# Nanobody replacements at a helical site on a Spiroplasma IIA protein

We start with a nanobody that sits against a mostly helical face of its target, the cellobiose-specific IIA component of the PTS system from an unclassified Spiroplasma. Every structure and outcome here is a computed prediction, untested by experiment.

The target sequence is: MDWEAISFGIITSTASAKSNAFKAIEAAKSKDFNLSNSLIETAKSELSSARKFHMDVVAKEANKEKVEYSVLYIHAEDSLTSAEVIIQLSVQIIDIWKDKK

The starting nanobody is: DVQLQESGGGSVQAGGSLTLSCTASGLISSDNIMGWYRQAPGKERELIATILSEDLKIYKDSVQGRFIITRDNTGDNTKSTVTLQMNRLKPEDTAVYYCNTIEPGTAKRTWGQGTRVTVSS

The two are predicted to dock like this:
């Protein structure tokens, strides 16, 4: 298992997901709710792709295969968690802006 | 498929500079991760520098401040060029240098053929 490539892929995809979630909030502030929704869906798709790698690791550990841990991979996993939280909060913030009109 | 072509390797005296270039051909996303690795004789290949996103670059500690990675994407996604400017070269930098790209969604690597760098003391 190419841990470096998996970790870099997760970090890159979650960084993009976080960026798109913040841009979605800015679009909502400007009342562009079509763009806001599109950016949130892109962020969710990017997070889903990154989460697939996490599930591959879980399956490997469940099969008792040796798993190498590194600070780089730990950072990649932390990025998954933070991106999920940011997206969930961004959706709530966008809903608030939609209700303000 | 993506093909990577490195250039710019050669021999230089310690303290000198070299610029390595890597051009990707074929269809490559601007989201692909591009970077440089090196392998000295009898040693494992090691990461030298990579660009993970527009604002996120990673360097090996021993080259930090001496090597500069930059990426130039054309407006057309069919070509990308990544450059490694190597300054204040040391004999310890002698190695074969490889360009590498990673598709973020699949973690699939593509390697170049490598370019040899020799630094004389």
């Amino acid at each position: 298992m190419d841990w470096e490539a998996i970790s870099f892929g997760i970090i890159t995809s979650t960084a993009s997901a976080k960026s798109n979630a913040f841009k979605a909030i800015e679009a909502a502030k400007s009342k562009d709710f079509n763009l806001s929704n599109s950016l949130i869906e892109t962020a969710k798709s990017e997070l889903s792709s990154a989460r697939k790698f996490h599930m591959d690791v879980v399956a490997k550990e469940a099969n008792k295969e040796k798993v190498e841990y590194s600070v780089l991979y730990i950072h990649a996993e932390d990025s998954l968690t933070s991106a999920e939280v940011i997206i969930q909060l961004s959706v709530q913030i966008i809903d608030i802006w939609k209700d303000k009109k | 498929d993506v093909q990577l072509q490195e250039s710019g390797g050669g021999s230089v005296q310690a303290g000198g500079s070299l610029t390595l270039s890597c051009t990707a051909s074929g269809l490559i996303s601007s989201d692909n991760i591009m970077g440089w690795y090196r392998q000295a004789p009898g040693k494992e290949r090691e990461l030298i520098a990579t660009i993970l996103s527009e604002d996120l670059k990673i360097y090996k500690d021993s080259v930090q401040g001496r090597f500069i990675i930059t990426r130039d994407n054309t407006g057309d996604n069919t070509k990308s060029t990544v450059t490694l400017q190597m300054n204040r070269l040391k004999p310890e930098d002698t190695a074969v240098y490889y360009c590498n790209t990673i598709e973020p969604g699949t973690a699939k690597r593509t390697w170049g053929q490598g370019t040899r760098v020799t630094v004389s003391s």

Numbering runs sequentially along each chain, without an antibody scheme. Binder residues I33, L47, T50, L52 and I102 gather around target F8. One helical turn along, target T12 meets binder I33 and P104 and makes a backbone hydrogen bond with binder L52. In CDR3, A107 rests against target A5, I6 and F53, while R109 forms salt bridges with target D2 and E4. Framework Y37 also hydrogen bonds to that glutamate. Each design builds on the best so far, which we call the current lead.

1. We begin with I33S+L52I+L56P, which is predicted to be very damaging. In the starting design, I33 in CDR1 and L52 in CDR2 both lie against target F8, while binder L56 grazes target I11. The variant has no reliable placement. Lost nonpolar surface or a proline-distorted loop could be responsible, but we cannot separate the three replacements.

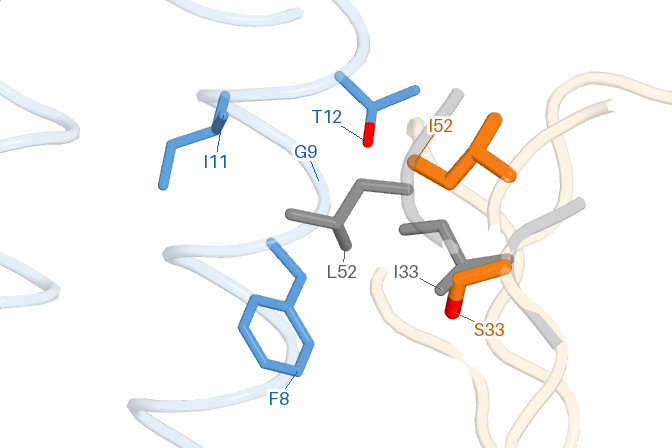
L52I and I33S are overlaid on the earlier pose near target F8, I11 and T12, with old side chains gray, new ones orange and target residues blue. In every panel, a dashed line is a polar contact in that particular model; the text goes by what most predictions agree on, which may be fewer bonds.

2. P104E+A107T, in CDR3, is predicted to weaken binding greatly. The proline touches target T12 and the alanine fits against target A5, I6 and F53, but their successors cannot be placed with confidence. A new charge and a branched polar group may suit these close contacts poorly.

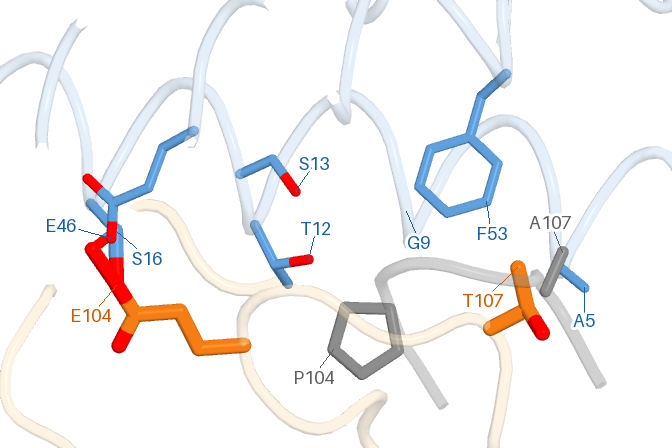
A107T and P104E are shown with target A5, T12, E46 and F53.

3. With D31L in CDR1, predicted binding is improved. The aspartate only brushes target T12, whereas leucine settles against T12 and S16, and binder P104 gains contact with target G9. Leucine plausibly covers this surface without the cost of stripping water from a charge. This becomes the current lead.

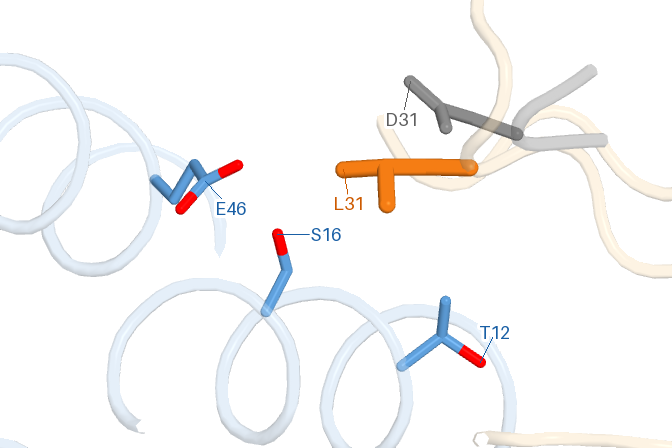
D31L is shown with target T12, S16 and E46.

4. L52W is predicted to be very harmful. This CDR2 leucine nestles against target F8 and I11 and makes the backbone hydrogen bond with target T12. With tryptophan, no dependable pose emerges, suggesting that the space cannot take so large a ring system.

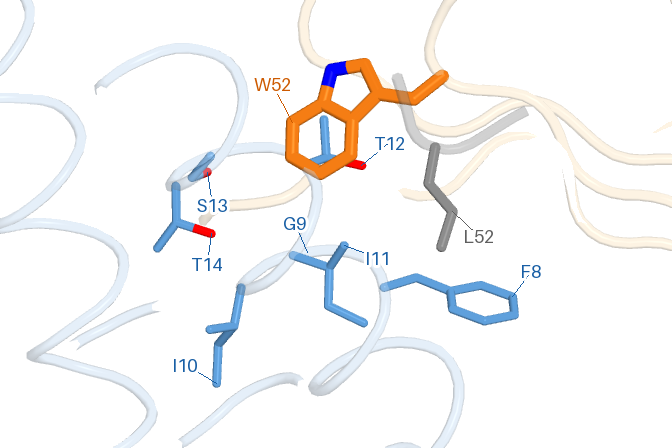
L52W is overlaid on the earlier pose beside target F8, I11 and T12.

5. T106I, in CDR3, is predicted to weaken binding. Either side chain only skims target F53, so the local contacts do not explain the result. The cost may be indirect, since binder L31 loses its packing against target T12 and S16.

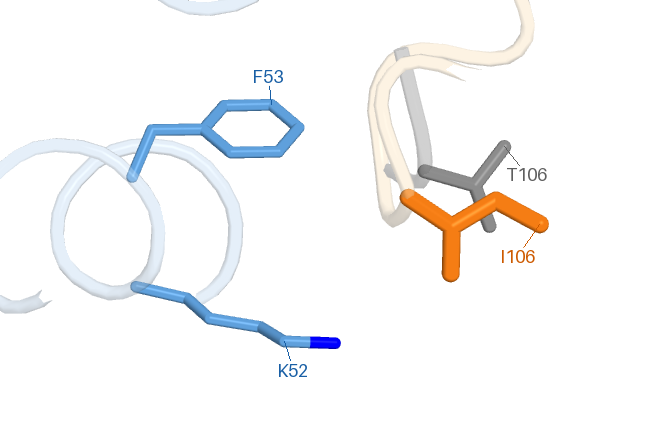
T106I is shown with target K52 and F53.

6. For S53G in CDR2, predicted binding is sharply reduced. Serine makes only glancing contact with target A15, as glycine does with target T12. Yet the nanobody shifts, and its L52 loses the backbone hydrogen bond to T12. Glycine's flexibility may unsettle the shape of the loop.

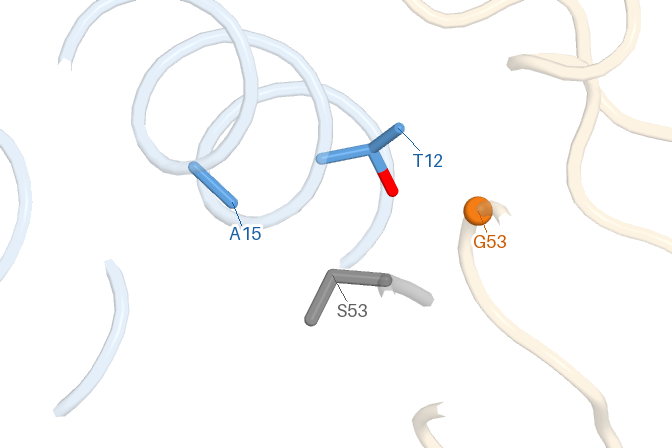
S53G is shown with target T12 and A15.

7. L31T+L52I+L56Q is predicted to be highly damaging. Binder position 31 gives up packing on target T12 and S16, retaining only a faint touch on T12. Isoleucine keeps target F8 but trades I11 for T12, and glutamine stays peripheral, near target I11 and H75. Either packing loss could matter, and a new contact between binder R109 and target A5 does not compensate.

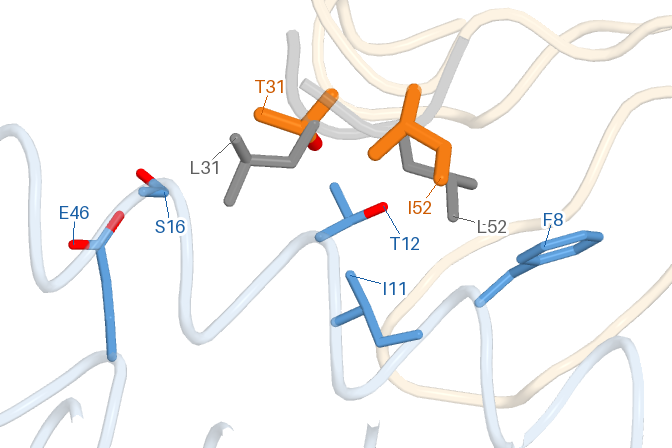
L52I and L31T appear with target F8, I11, T12 and S16.

8. I33Q+L56N is predicted to be harmful. Glutamine keeps the contact with target F8 but lets go of T12, while binder position 56 remains marginal. Binder L31 takes over the backbone hydrogen bond to T12 from L52, which now packs there, but L31 loses its own packing. A polar side chain may be a poorer neighbor for the target's aromatic ring.

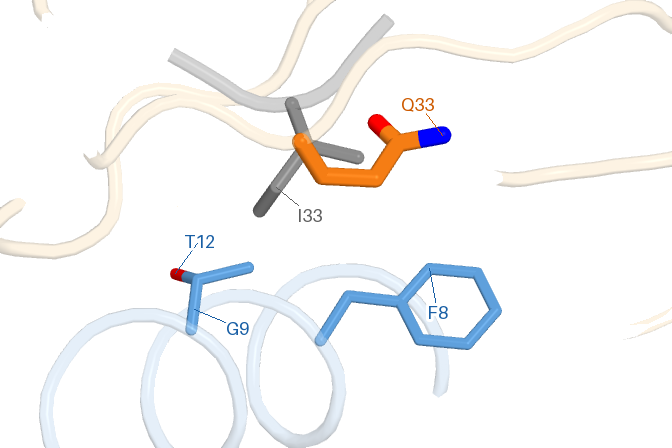
I33Q is shown with target F8, G9 and T12.

9. With L52S+I102F+T106Y, predicted binding is greatly reduced. Binder L52 and I102 both press on target F8 in the current lead, while T106 hardly reaches target F53. The variant finds no convincing pose. Shrinking one neighbor of F8 while enlarging another could spoil the fit around the ring.

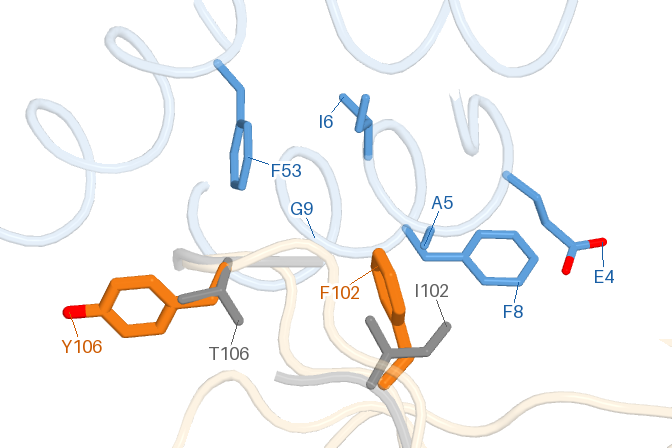
I102F and T106Y are overlaid on the earlier pose near target A5, F8 and F53.

10. P104A+G105R, in CDR3, is predicted to be advantageous. Alanine preserves proline's contact with target G9. Glycine only grazes target F53, and arginine extends that light touch to E46 and S49. Binder L31 moves from target T12 and S16 to S13 and E46. A positive charge near E46 might help, as might freeing the loop from proline, though no salt bridge appears there. We carry both replacements forward.

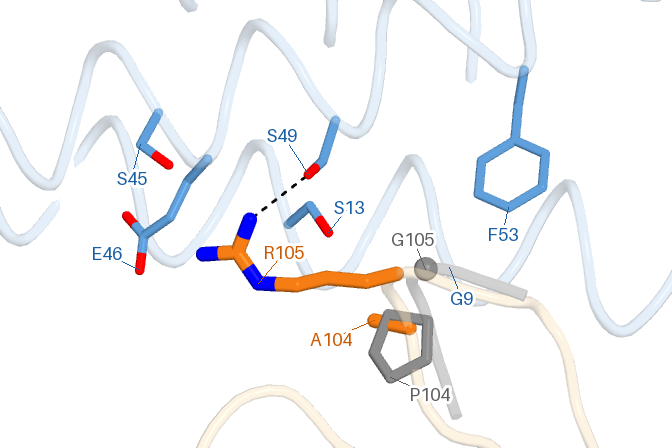
P104A and G105R appear with target G9, E46, S49 and F53.

11. L52D is predicted to weaken binding severely. Leucine's contacts with target F8 and I11 give way to a complex that cannot be modelled reliably. Burying a carboxylate against two nonpolar side chains is probably too costly.

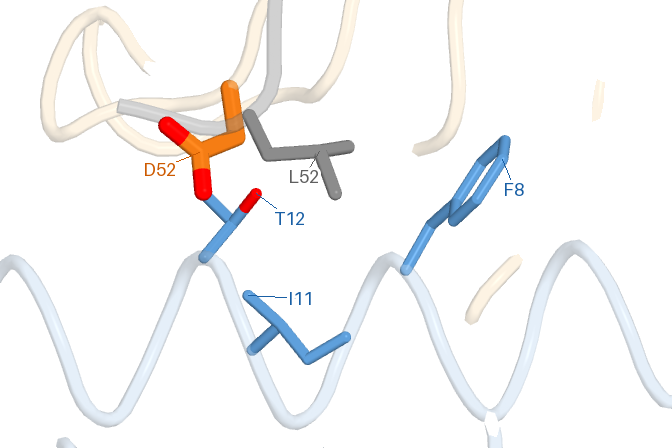
L52D is overlaid on the earlier pose beside target F8, I11 and T12.

12. I58L+I102D is predicted to be very damaging. In the current lead, I58 in CDR2 and I102 in CDR3 both touch target F8, with I102 also covering target A5. No trustworthy pose remains. The charged aspartate is the likelier culprit chemically, but neither replacement is tested alone.

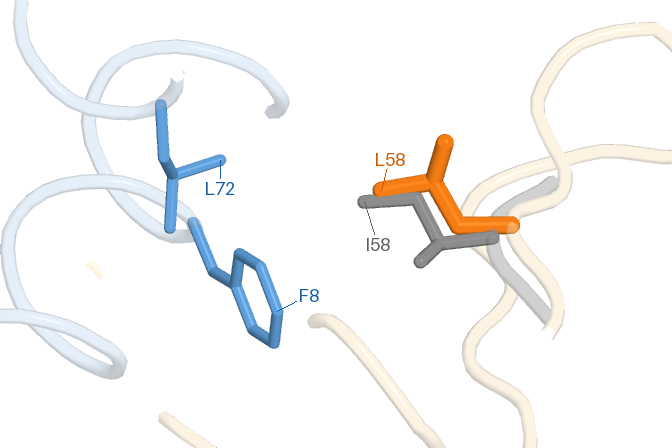
I58L is overlaid on the earlier pose with target F8 and L72.

13. For L31H+T106L, predicted binding is much reduced. Binder L31 lies against target S13 and E46; histidine keeps the E46 contact and hydrogen bonds to both S16 and E46. Binder position 106 still only brushes target F53. The contacts offer no clear explanation, although new hydrogen bonds need not repay the cost of taking polar groups out of water.

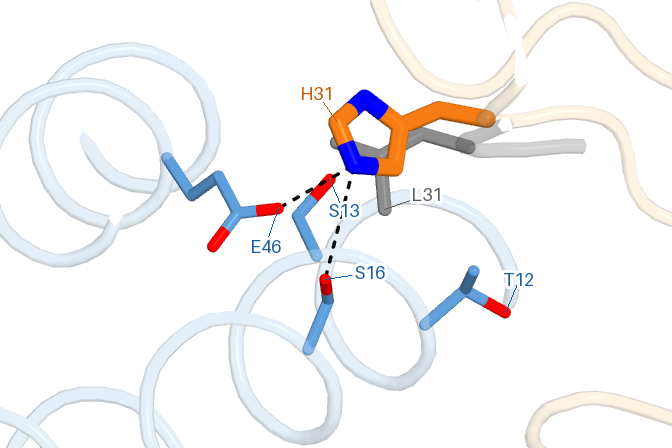
L31H is shown with target S13, S16 and E46.

14. L31I+R109G is predicted to be strongly harmful. It alters the leucine resting on target S13 and E46 and removes the arginine paired with target D2 and E4, leaving the nanobody's placement uncertain. Losing the salt bridges is a plausible cause, though the change in branching may contribute.

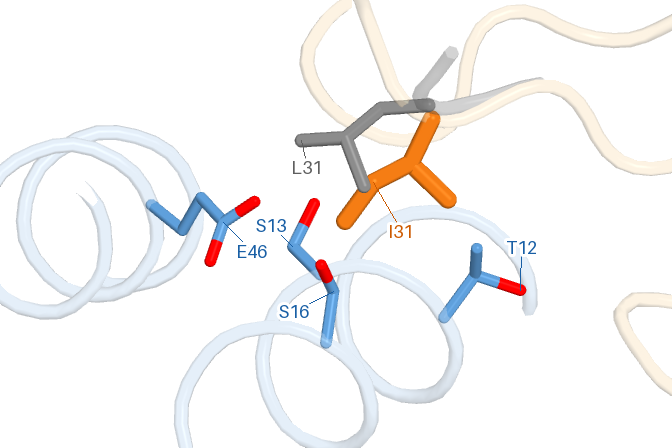
L31I is overlaid on the earlier pose near target S13, S16 and E46.

15. R109I on its own is predicted to weaken binding greatly. Isoleucine cannot reproduce arginine's salt bridges to target D2 and E4, and no credible pose results. This single replacement supports the idea that the acidic end of the site needs a positive partner.

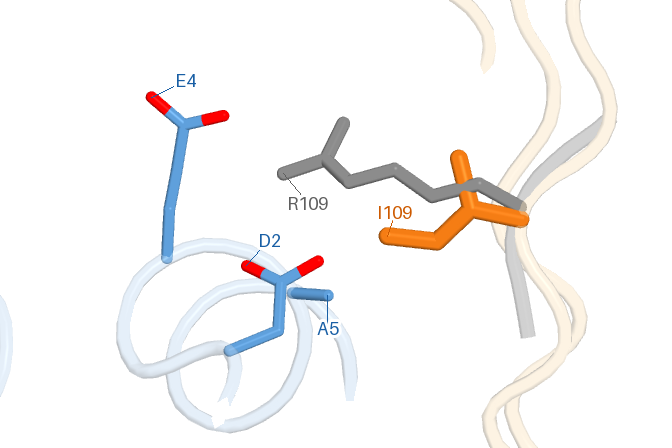
R109I is overlaid on the earlier pose with target D2, E4 and A5.

16. I102V+T106Y is predicted to be damaging. Valine, one carbon smaller, keeps target A5 but no longer reaches F8, and binder L47 and I58 lose that ring too. Tyrosine, like threonine, scarcely meets target F53. Although binder R109 gains contact with target A5, the looser enclosure of F8 probably matters more.

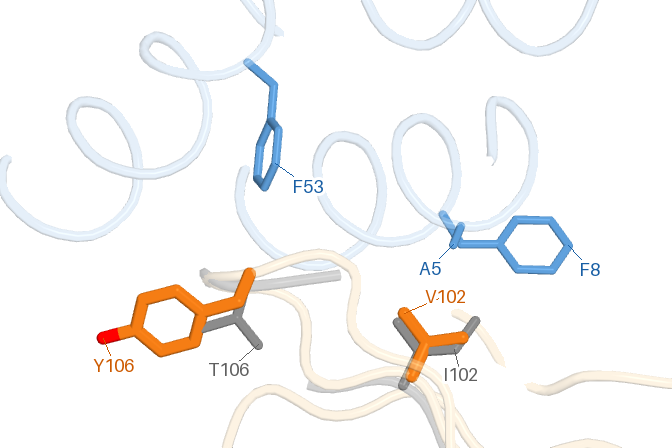
I102V and T106Y appear with target A5, F8 and F53.

17. S30R+T50A+A104Y is predicted to strengthen binding. In CDR3, tyrosine lies across target T12 and S13 in place of alanine's contact with G9. Binder position 30 has no lasting contact before or after, and position 50 largely withdraws from target F8. Binder L31 and S53 gain backbone hydrogen bonds to T12 as L52 loses its own, and binder R105 settles on target S49. Tyrosine's broad surface may drive the gain, but its effect is not isolated. All three replacements join the current lead.

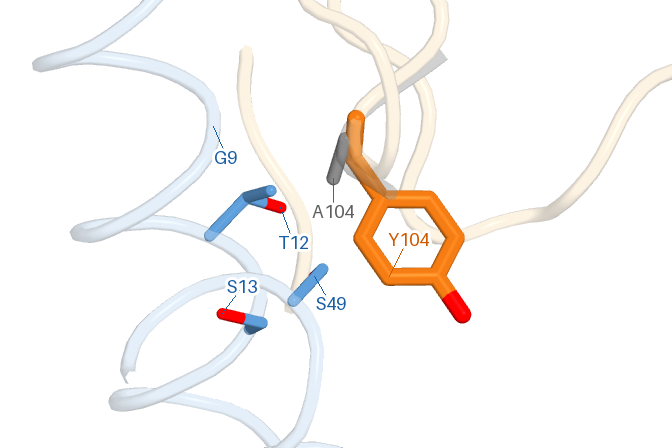
A104Y is shown with target G9, T12, S13 and S49.

18. With L52I+L56I+A107L, predicted binding is sharply reduced. Binder position 52 keeps target F8 and I11 but loses T12, and position 56 still only skims I11. The larger L107 meets the same target A5, I6 and F53 as alanine. Elsewhere, binder L31, L47 and Y104 lose target E46, F8 and S13, respectively. Extra bulk or altered branching may ease the surfaces apart.

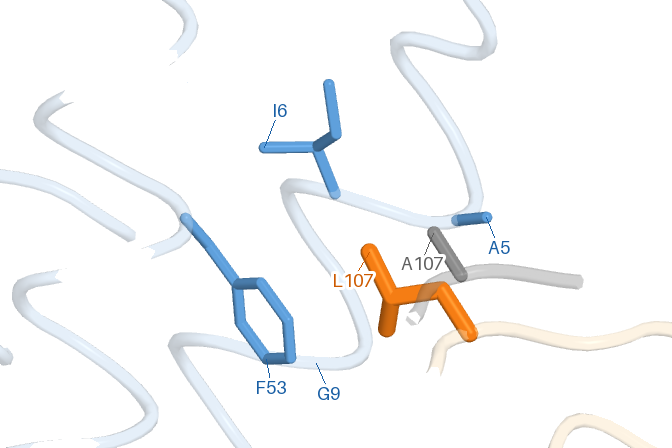
A107L is shown with target A5, I6, G9 and F53.

The best design overall is design 17, which differs from the start by S30R+D31L+T50A+P104Y+G105R. Its predicted binding is greatly improved over the start, and its interface is modelled with confidence.

Its sequence is: DVQLQESGGGSVQAGGSLTLSCTASGLISRLNIMGWYRQAPGKERELIAAILSEDLKIYKDSVQGRFIITRDNTGDNTKSTVTLQMNRLKPEDTAVYYCNTIEYRTAKRTWGQGTRVTVSS

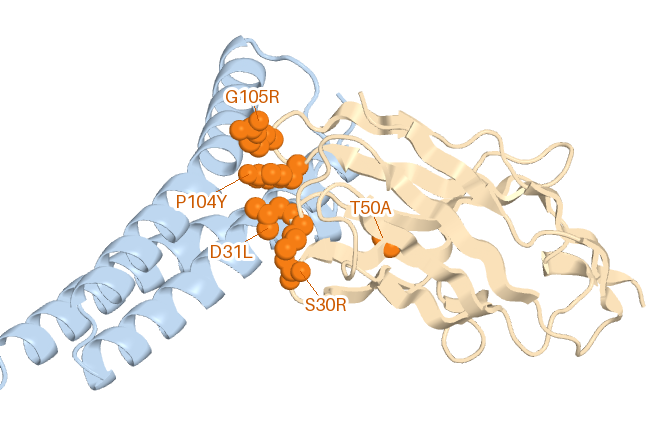
The final complex shows the target in pale blue and the binder in pale orange, with side chains that differ from the start as orange spheres.

So what does this target want? The predictions favor a snug aliphatic enclosure of target F8, supplied by binder I33, L47, L52, I58 and I102. Leucine looks especially well suited to position 52, where every design with another residue fares far worse. For target D2 and E4, they favor arginine at binder position 109, with Y37 hydrogen bonding alongside.

Around target T12, the favored arrangement has binder L31 and S53 providing hydrogen bonds and Y104 covering the helix. At the edges, binder E54 meets target A15 and S19, binder R105 meets target S49, and the small binder A107 fits against target A5, I6 and F53. The preferences at 104, 105 and 107 rest only on combined replacements.

The predictions argue against charges, polar groups or size changes among the aliphatic residues around target F8, against glycine at binder position 53, and against removing R109. No design with a bulkier residue at binder position 106 brings a predicted benefit. Added nonpolar surface seems to pay only where it fits.